Biochemist: What surface of the target does this nanobody cover?

Structural biologist: A patch of helices and neighboring loops on a bacterial protein with a phage tail assembly chaperone-like domain. The structures and binding changes we discuss all come from prediction, not from measurement.

Biochemist: Here are the sequences, each numbered consecutively from its first residue, with no antibody scheme.

Target: MPCDPPAPQLTWDDIRARRDALLRSSDWTQLNDVPMDPALRSAWAQYRQALRDIPQVFSDPADVVWPEPPVSVTSG

Starting nanobody: QVQLQESGGGLVQAGGSLRLSCVASGRISSSDEMVWFRQAPGKERKFVAAIYDKFTGYAESVKGRFTISRDNAKNTVHLQMNSLKPEDTAVYYCHSFDFRTGAEYWGKGTQVTVSS

Predicted starting complex, target first:
Amino acid sequence: MPCDPPAPQLTWDDIRARRDALLRSSDWTQLNDVPMDPALRSAWAQYRQALRDIPQVFSDPADVVWPEPPVSVTSG
Amino acid sequence: QVQLQESGGGLVQAGGSLRLSCVASGRISSSDEMVWFRQAPGKERKFVAAIYDKFTGYAESVKGRFTISRDNAKNTVHLQMNSLKPEDTAVYYCHSFDFRTGAEYWGKGTQVTVSS
């Protein structure tokens, strides 16, 4: 088992908790009874797949780059 | 911490209208997802409508009758409910999610009752 580092380092548990919250909050985009443009629904599905792939794509939690949800997200 | 407070529920006759409001005590922005859910007695909580950035989504059962909108200046989200039916009777919950931080908040709910 990997040893959890002391704070403030990110752990894979931290990454998974955030990924899971992002997946839960986008679940509605995948419901059969929520009409949506097919291209937009596919974009949400791709976003969700990128989230699920994070532990496979990145070897270090500190290097994780979070995908952006679809629709325009304005940098503040 | 953000706290959410719903209002505008009540008793209304079928065919009538109600406007629900959800006021956040903390700052919310267009990058926050705001969702209305509803739960009828003995049923599971179900998605009603969402607003995120410029995008809106609606459950098929309410599309064309309900409209979600956001007033960021007042930290408020509205659900305009028209052509109400008895099957719309439920407690309506406001939910907030920030995709950048993972922060999630729920309101206490407001009762909507539609009589025939």

How do they meet?

Structural biologist: The target's W28 hydrogen-bonds to the binder's E33 and rests against framework F47 and CDR2's A50. Also in CDR2, Y52 and F55 cover a nonpolar stretch containing the target's L40, W44, P69 and V71. CDR3 lays F97 and F99 along the target helix bearing L22 and S25, while its E104 forms a salt bridge with the target's R24.

Biochemist: What does G57F, in the binder's CDR2, do?

Structural biologist: It is disfavored by the calculation. Glycine only grazes the target's W28, and with phenylalanine the complex has no reliable pose. A large ring may not fit among its present neighbors, but there are no new contacts to test that idea.

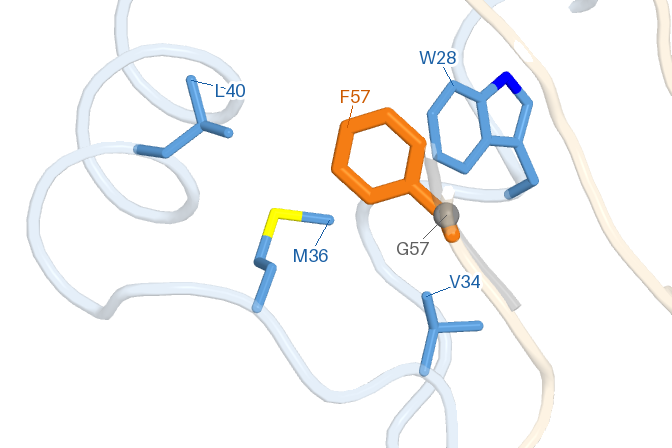
G57F beside target W28, V34, M36 and L40, with the old side chain gray, the new one orange and target residues blue. Each close-up shows one of several predicted models, with close polar atoms joined by dashes; a bond that most other predictions lack is treated as absent in the text.

Biochemist: And E33V in CDR1, together with Y52I?

Structural biologist: The calculation disfavors the pair, and the binder's placement becomes uncertain. Valine cannot make E33's hydrogen bond to the target's W28, and isoleucine lacks the flat ring that Y52 sets against the target's W44 and P69. Either loss could matter.

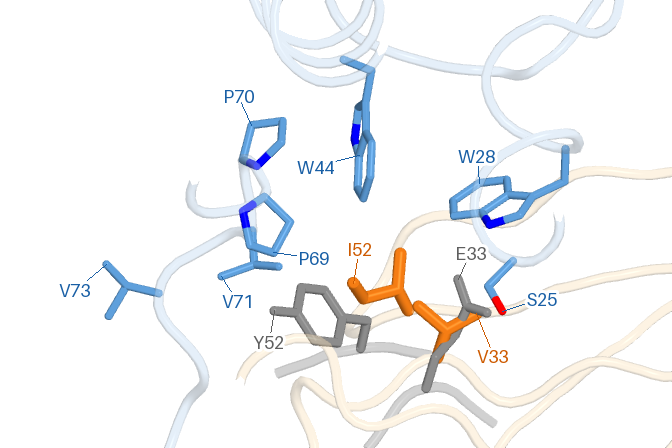
E33V and Y52I near target S25, W28, W44 and P69.

Biochemist: Suppose both CDR3 phenylalanines gain a hydroxyl, F97Y and F99Y?

Structural biologist: That variant is disfavored, with no dependable structure. F97 lies on the target's A21, L22 and S25, and F99 on L22, S25, W44 and P69. Burying a hydroxyl without a partner is costly, which may be the trouble at either site.

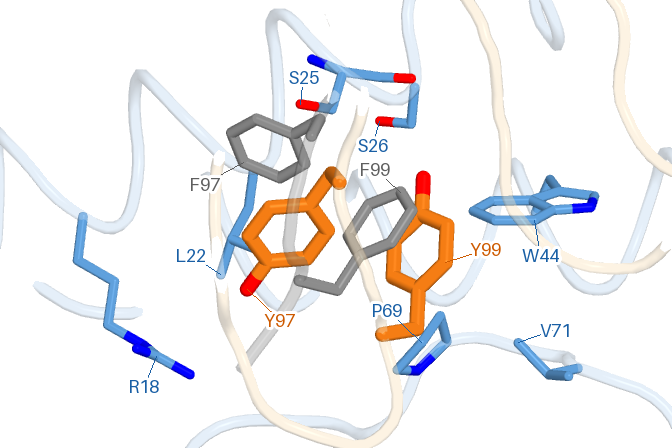
F97Y and F99Y with target L22, S25, W44 and P69.

Biochemist: What about F55L with F99H?

Structural biologist: Disfavored relative to the start, and the docking is unresolved. Leucine offers less surface than F55 does to the target's L40 and V71, while histidine brings polarity to F99's largely greasy site. I cannot separate their effects.

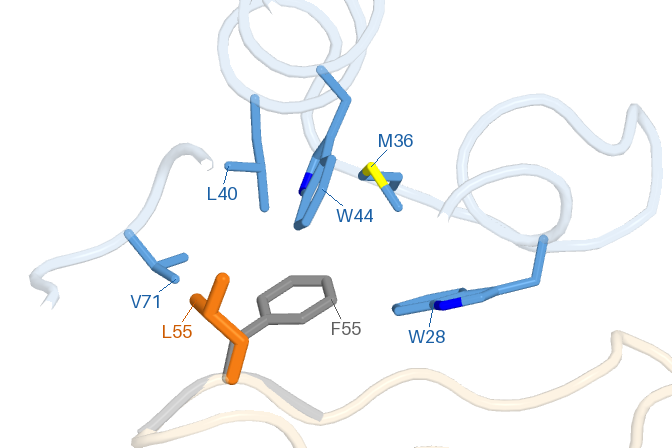
F55L, laid onto the earlier design's pose, near target L40, W44 and V71.

Biochemist: How does D53P fare in CDR2?

Structural biologist: The calculation goes against it. D53 only brushes the target's V71 and S72, and the proline variant has no trustworthy pose, so contacts explain little. Proline restricts the backbone and might distort the loop carrying the binder's Y52 and F55.

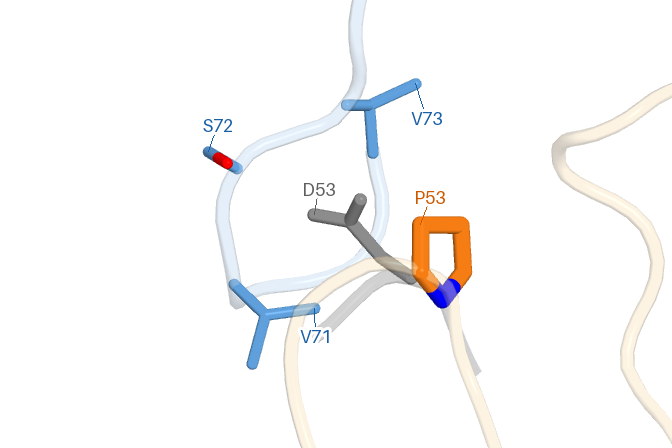
D53P, overlaid on the earlier design's pose, beside target V71, S72 and V73.

Biochemist: And leucine there, D53L, combined with A50N?

Structural biologist: This pair is disfavored and cannot be placed with confidence. Asparagine puts a larger, polar group where alanine nestles against the target's W28. Leucine, like proline, removes the carboxylate near the target's S72, so the aspartate may matter more than its light contact suggests.

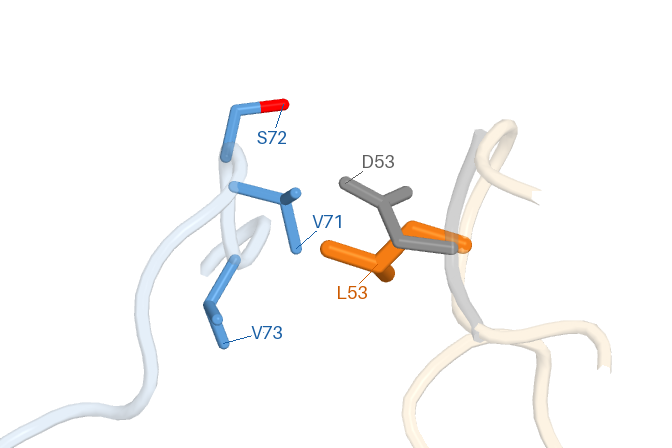
D53L, superimposed on the earlier design's pose, with target V71, S72 and V73.

Biochemist: What happens with E33Q and F55M?

Structural biologist: They are favored by the calculation, and this becomes the best design so far. Q33 keeps the hydrogen bond to the target's W28, packs against it too, and bonds to the backbone of the target's S25. Unlike a carboxylate, an amide can donate hydrogen bonds as well as accept them, which plausibly suits this spot. Flexible M55 stays on the target's L40 and trades V71 for W44. The credit belongs to the pair.

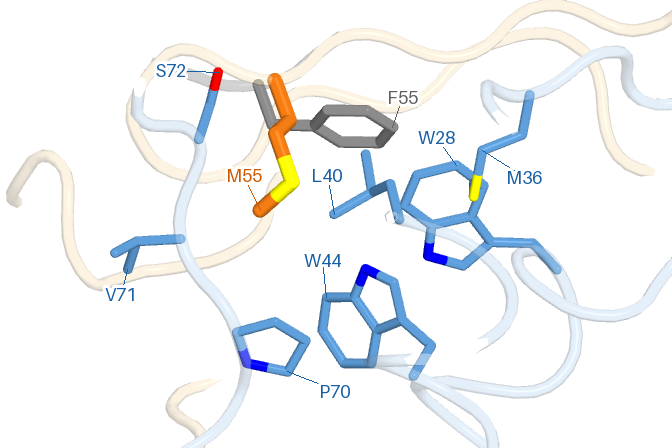
F55M among target W28, L40, W44 and V71.

Biochemist: Building on that, what about Q33E with M55G?

Structural biologist: The calculation strongly disfavors it, and no credible pose remains. Glutamate gives up the amide that bonds to the target's S25 backbone, and glycine removes the side chain covering the target's L40 and W44. Both substitutions strip away features of the previous gain.

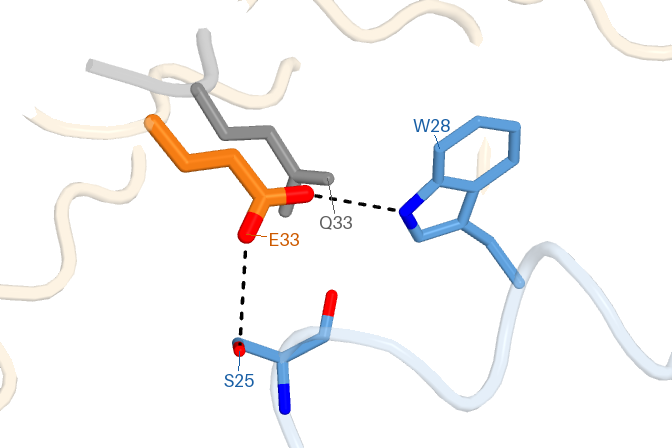
Q33E next to target S25 and W28.

Biochemist: How about Y52I alongside E104W?

Structural biologist: Heavily disfavored, with the arrangement left in doubt. The binder again loses its ring against the target's W44 and P69. E104 only skims the target's R24 and S25 in the current model, but tryptophan adds considerable bulk and removes the negative charge near that arginine.

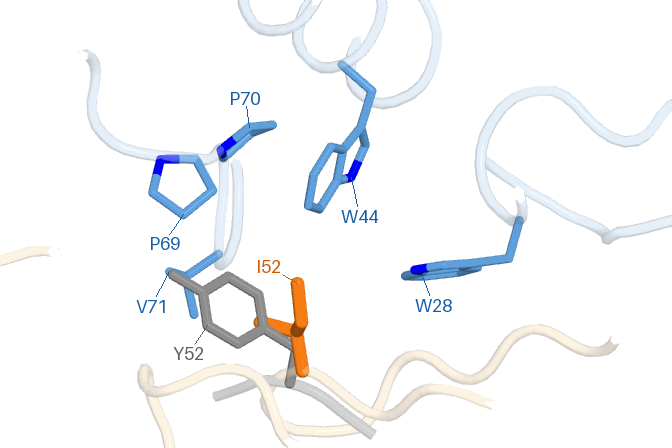
Y52I facing target W44, P69, P70 and V71.

Biochemist: And M55V with F97W?

Structural biologist: That variant is disfavored by a wide margin and yields no convincing complex. Short, branched valine may not reach the target's L40 and W44 as methionine does, and tryptophan may be too big for F97's place on the target's A21, L22 and S25.

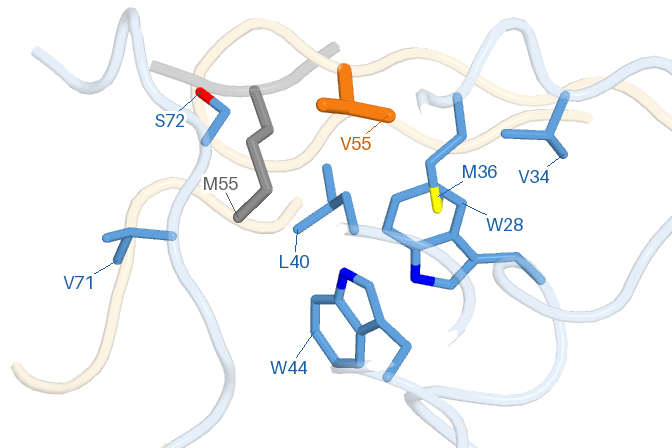
M55V near target W28, L40 and W44.

Biochemist: What does Y52N do on its own?

Structural biologist: It is strongly disfavored by the calculation, and the pose is no longer reliable. This isolates position 52. A small amide probably cannot replace an aromatic face against the target's W44 and P69, a reading consistent with both variants carrying isoleucine there.

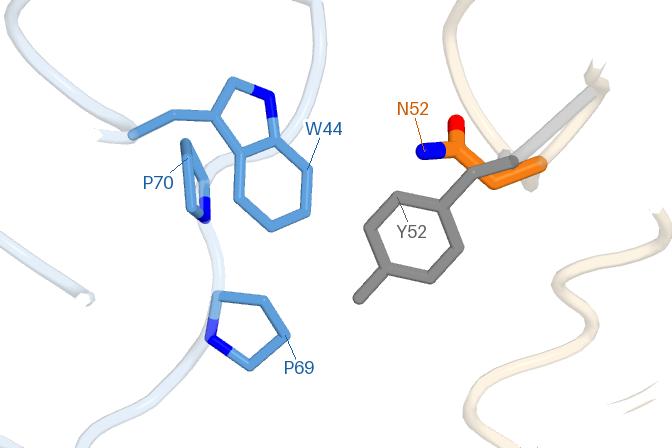
Y52N, laid onto the earlier design's pose, beside target W44, P69 and P70.

Biochemist: What about A59V, in CDR2?

Structural biologist: The calculation strongly favors it, so it joins Q33 and M55 in the best design so far. Alanine hardly reaches the target's D33 and V34, whereas valine packs against D33. Elsewhere, the binder's Y52 gains contact with the target's V71. The extra bulk may settle the binder more snugly, though these modest changes do not fully explain so large an effect.

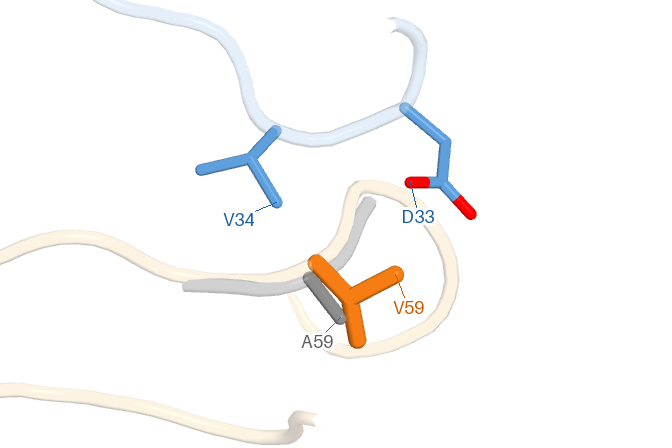
A59V beside target D33 and V34.

Biochemist: And E104Q, in CDR3?

Structural biologist: It is disfavored, so glutamate stays. In the V59 design, E104 forms a salt bridge with the target's R24. Neutral glutamine loses that and merely grazes the target's A21, while the binder's Y52 slips off the target's V71. The shapes are so alike that charge is the likely difference.

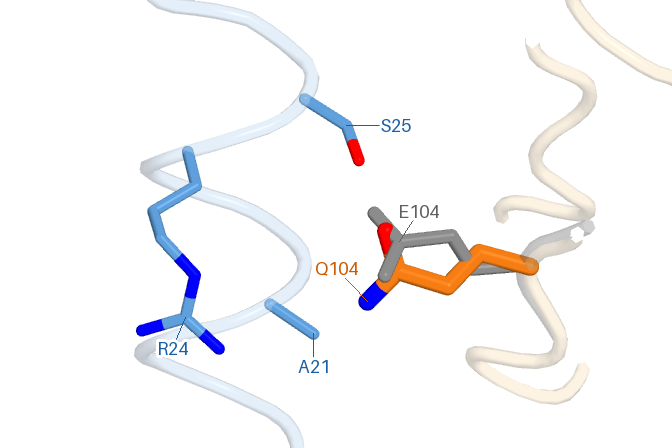
E104Q with target A21, R24 and S25.

Biochemist: What if G57F returns, now with G102L in CDR3?

Structural biologist: This time the calculation favors the variant, and both substitutions enter the best design so far. Each glycine had made only glancing contact. F57 now packs against the target's W28, M36 and L40, and L102, previously just near the target's A21, lies on its R18 and L22. The binder's Y52 exchanges packing on the target's V71 for a hydrogen bond to the P70 backbone, and M55 moves from the target's W28 and W44 toward S72.

G57F alone was disfavored in the starting design, so context matters. Perhaps methionine at 55 yields room that phenylalanine did not, but Q33, V59 and L102 are also different.

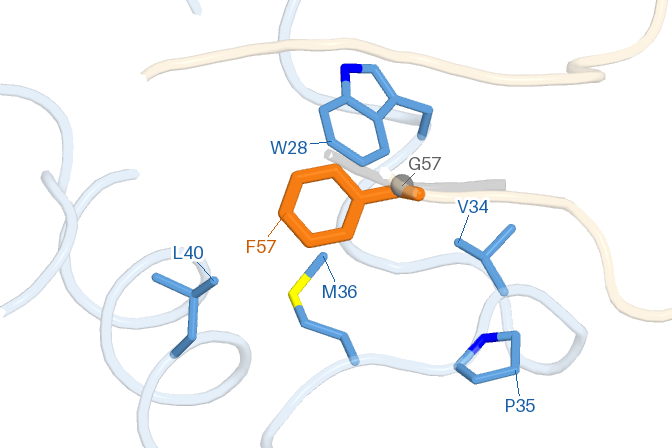
G57F among target W28, V34, M36 and L40.

Biochemist: From there, how do Q33V and Y52F fare?

Structural biologist: They are strongly disfavored. V33 still touches the target's W28 but loses the hydrogen bonds to it and to the S25 backbone. F52 packs on the target's W44, P69 and V71, yet has no hydroxyl for the P70 backbone. The binder's E60 gains contact with the target's P35, and D53 loses its packing on V71. Nonpolar contact apparently does not make up for those hydrogen bonds, though I cannot apportion the loss.

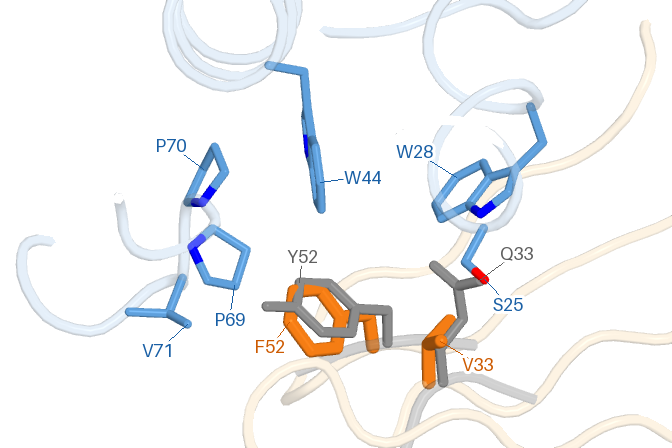
Q33V and Y52F with target S25, W28, W44, P69, P70 and V71.

Biochemist: And Q33V paired with A50Y?

Structural biologist: The calculation disfavors that sharply and gives no secure pose. Valine again removes the hydrogen bonds to the target's S25 and W28, while tyrosine probably crowds W28, against which alanine already fits. Neither variant that enlarges position 50 is favored, but neither changes it alone.

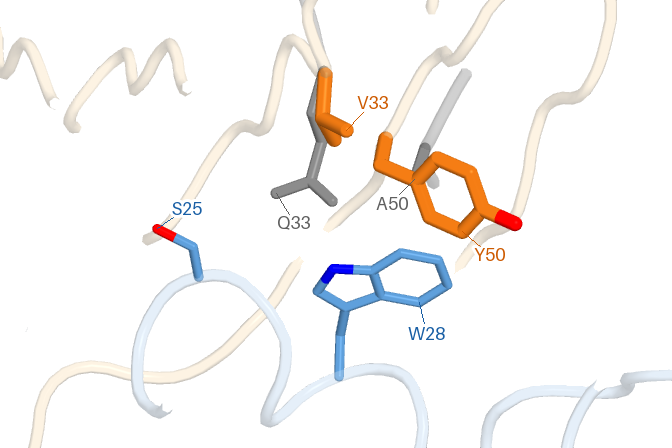
Q33V and A50Y around target S25 and W28.

Biochemist: What about M55D with V59A?

Structural biologist: The calculation is about neutral, so M55 and V59 remain. Methionine packs on the target's L40 and S72, whereas aspartate just brushes S72 and T74. Alanine gives up valine's packing on the target's D33. The binder's D53 also loses its packing on the target's V71 and its bond to the S72 backbone, while E60 gains contact with the target's D33 and F99 with Y47. Those gains may compensate, or F57 and L102 may make positions 55 and 59 less critical than before.

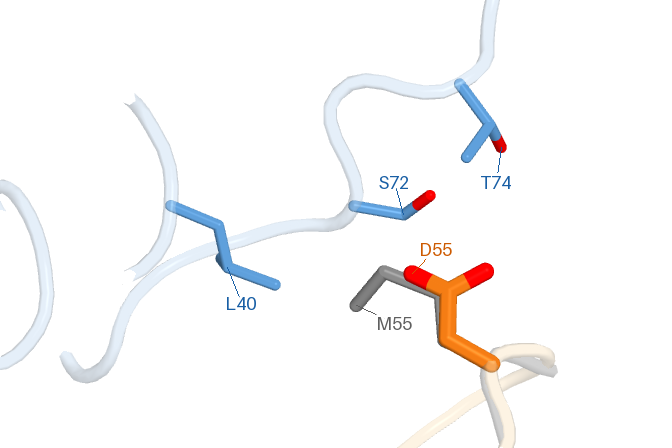
M55D near target L40, S72 and T74.

Biochemist: Which design comes out best overall?

Structural biologist: The one carrying E33Q, F55M, G57F, A59V and G102L. It is strongly favored over the start by the calculation, and its interface is modelled with confidence.

Its sequence is: QVQLQESGGGLVQAGGSLRLSCVASGRISSSDQMVWFRQAPGKERKFVAAIYDKMTFYVESVKGRFTISRDNAKNTVHLQMNSLKPEDTAVYYCHSFDFRTLAEYWGKGTQVTVSS

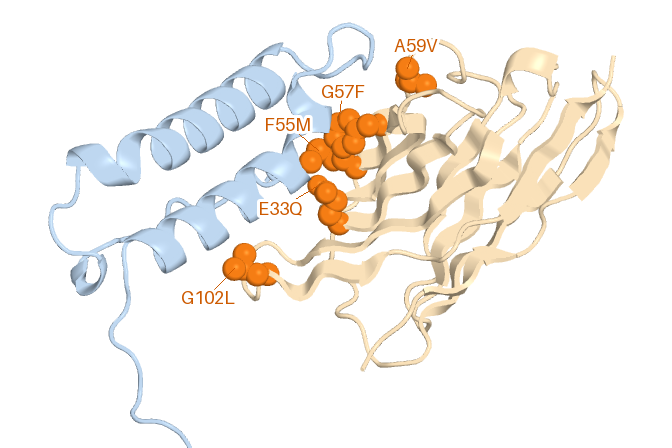
The whole final complex, with the target pale blue, the binder pale orange and side chains that differ from the start as orange spheres.

Biochemist: So what does this target want from a binder?

Structural biologist: The predictions favor surrounding the target's W28 with binder F47, a small A50, F57 where its neighbors allow, and a glutamine at 33 that also bonds to the target's S25 backbone. They favor tyrosine at 52, with its ring on the target's W44 and its hydrogen bond to P70, and aspartate at 53, which bonds to the target's S72 in the final model. In CDR3, they favor F97, F99 and L102 around the target's L22, and a negative charge at 104 facing R24. Methionine at 55 and valine at 59 accompany predicted gains, but can be replaced together at little cost once F57 and L102 are present.

The clearest things to avoid are asparagine at 52, proline at 53 and loss of the charge at 104. Valine at 33, larger residues at 50, and bulkier or more polar rings at 97 and 99 also look unpromising, though that evidence comes only from paired substitutions.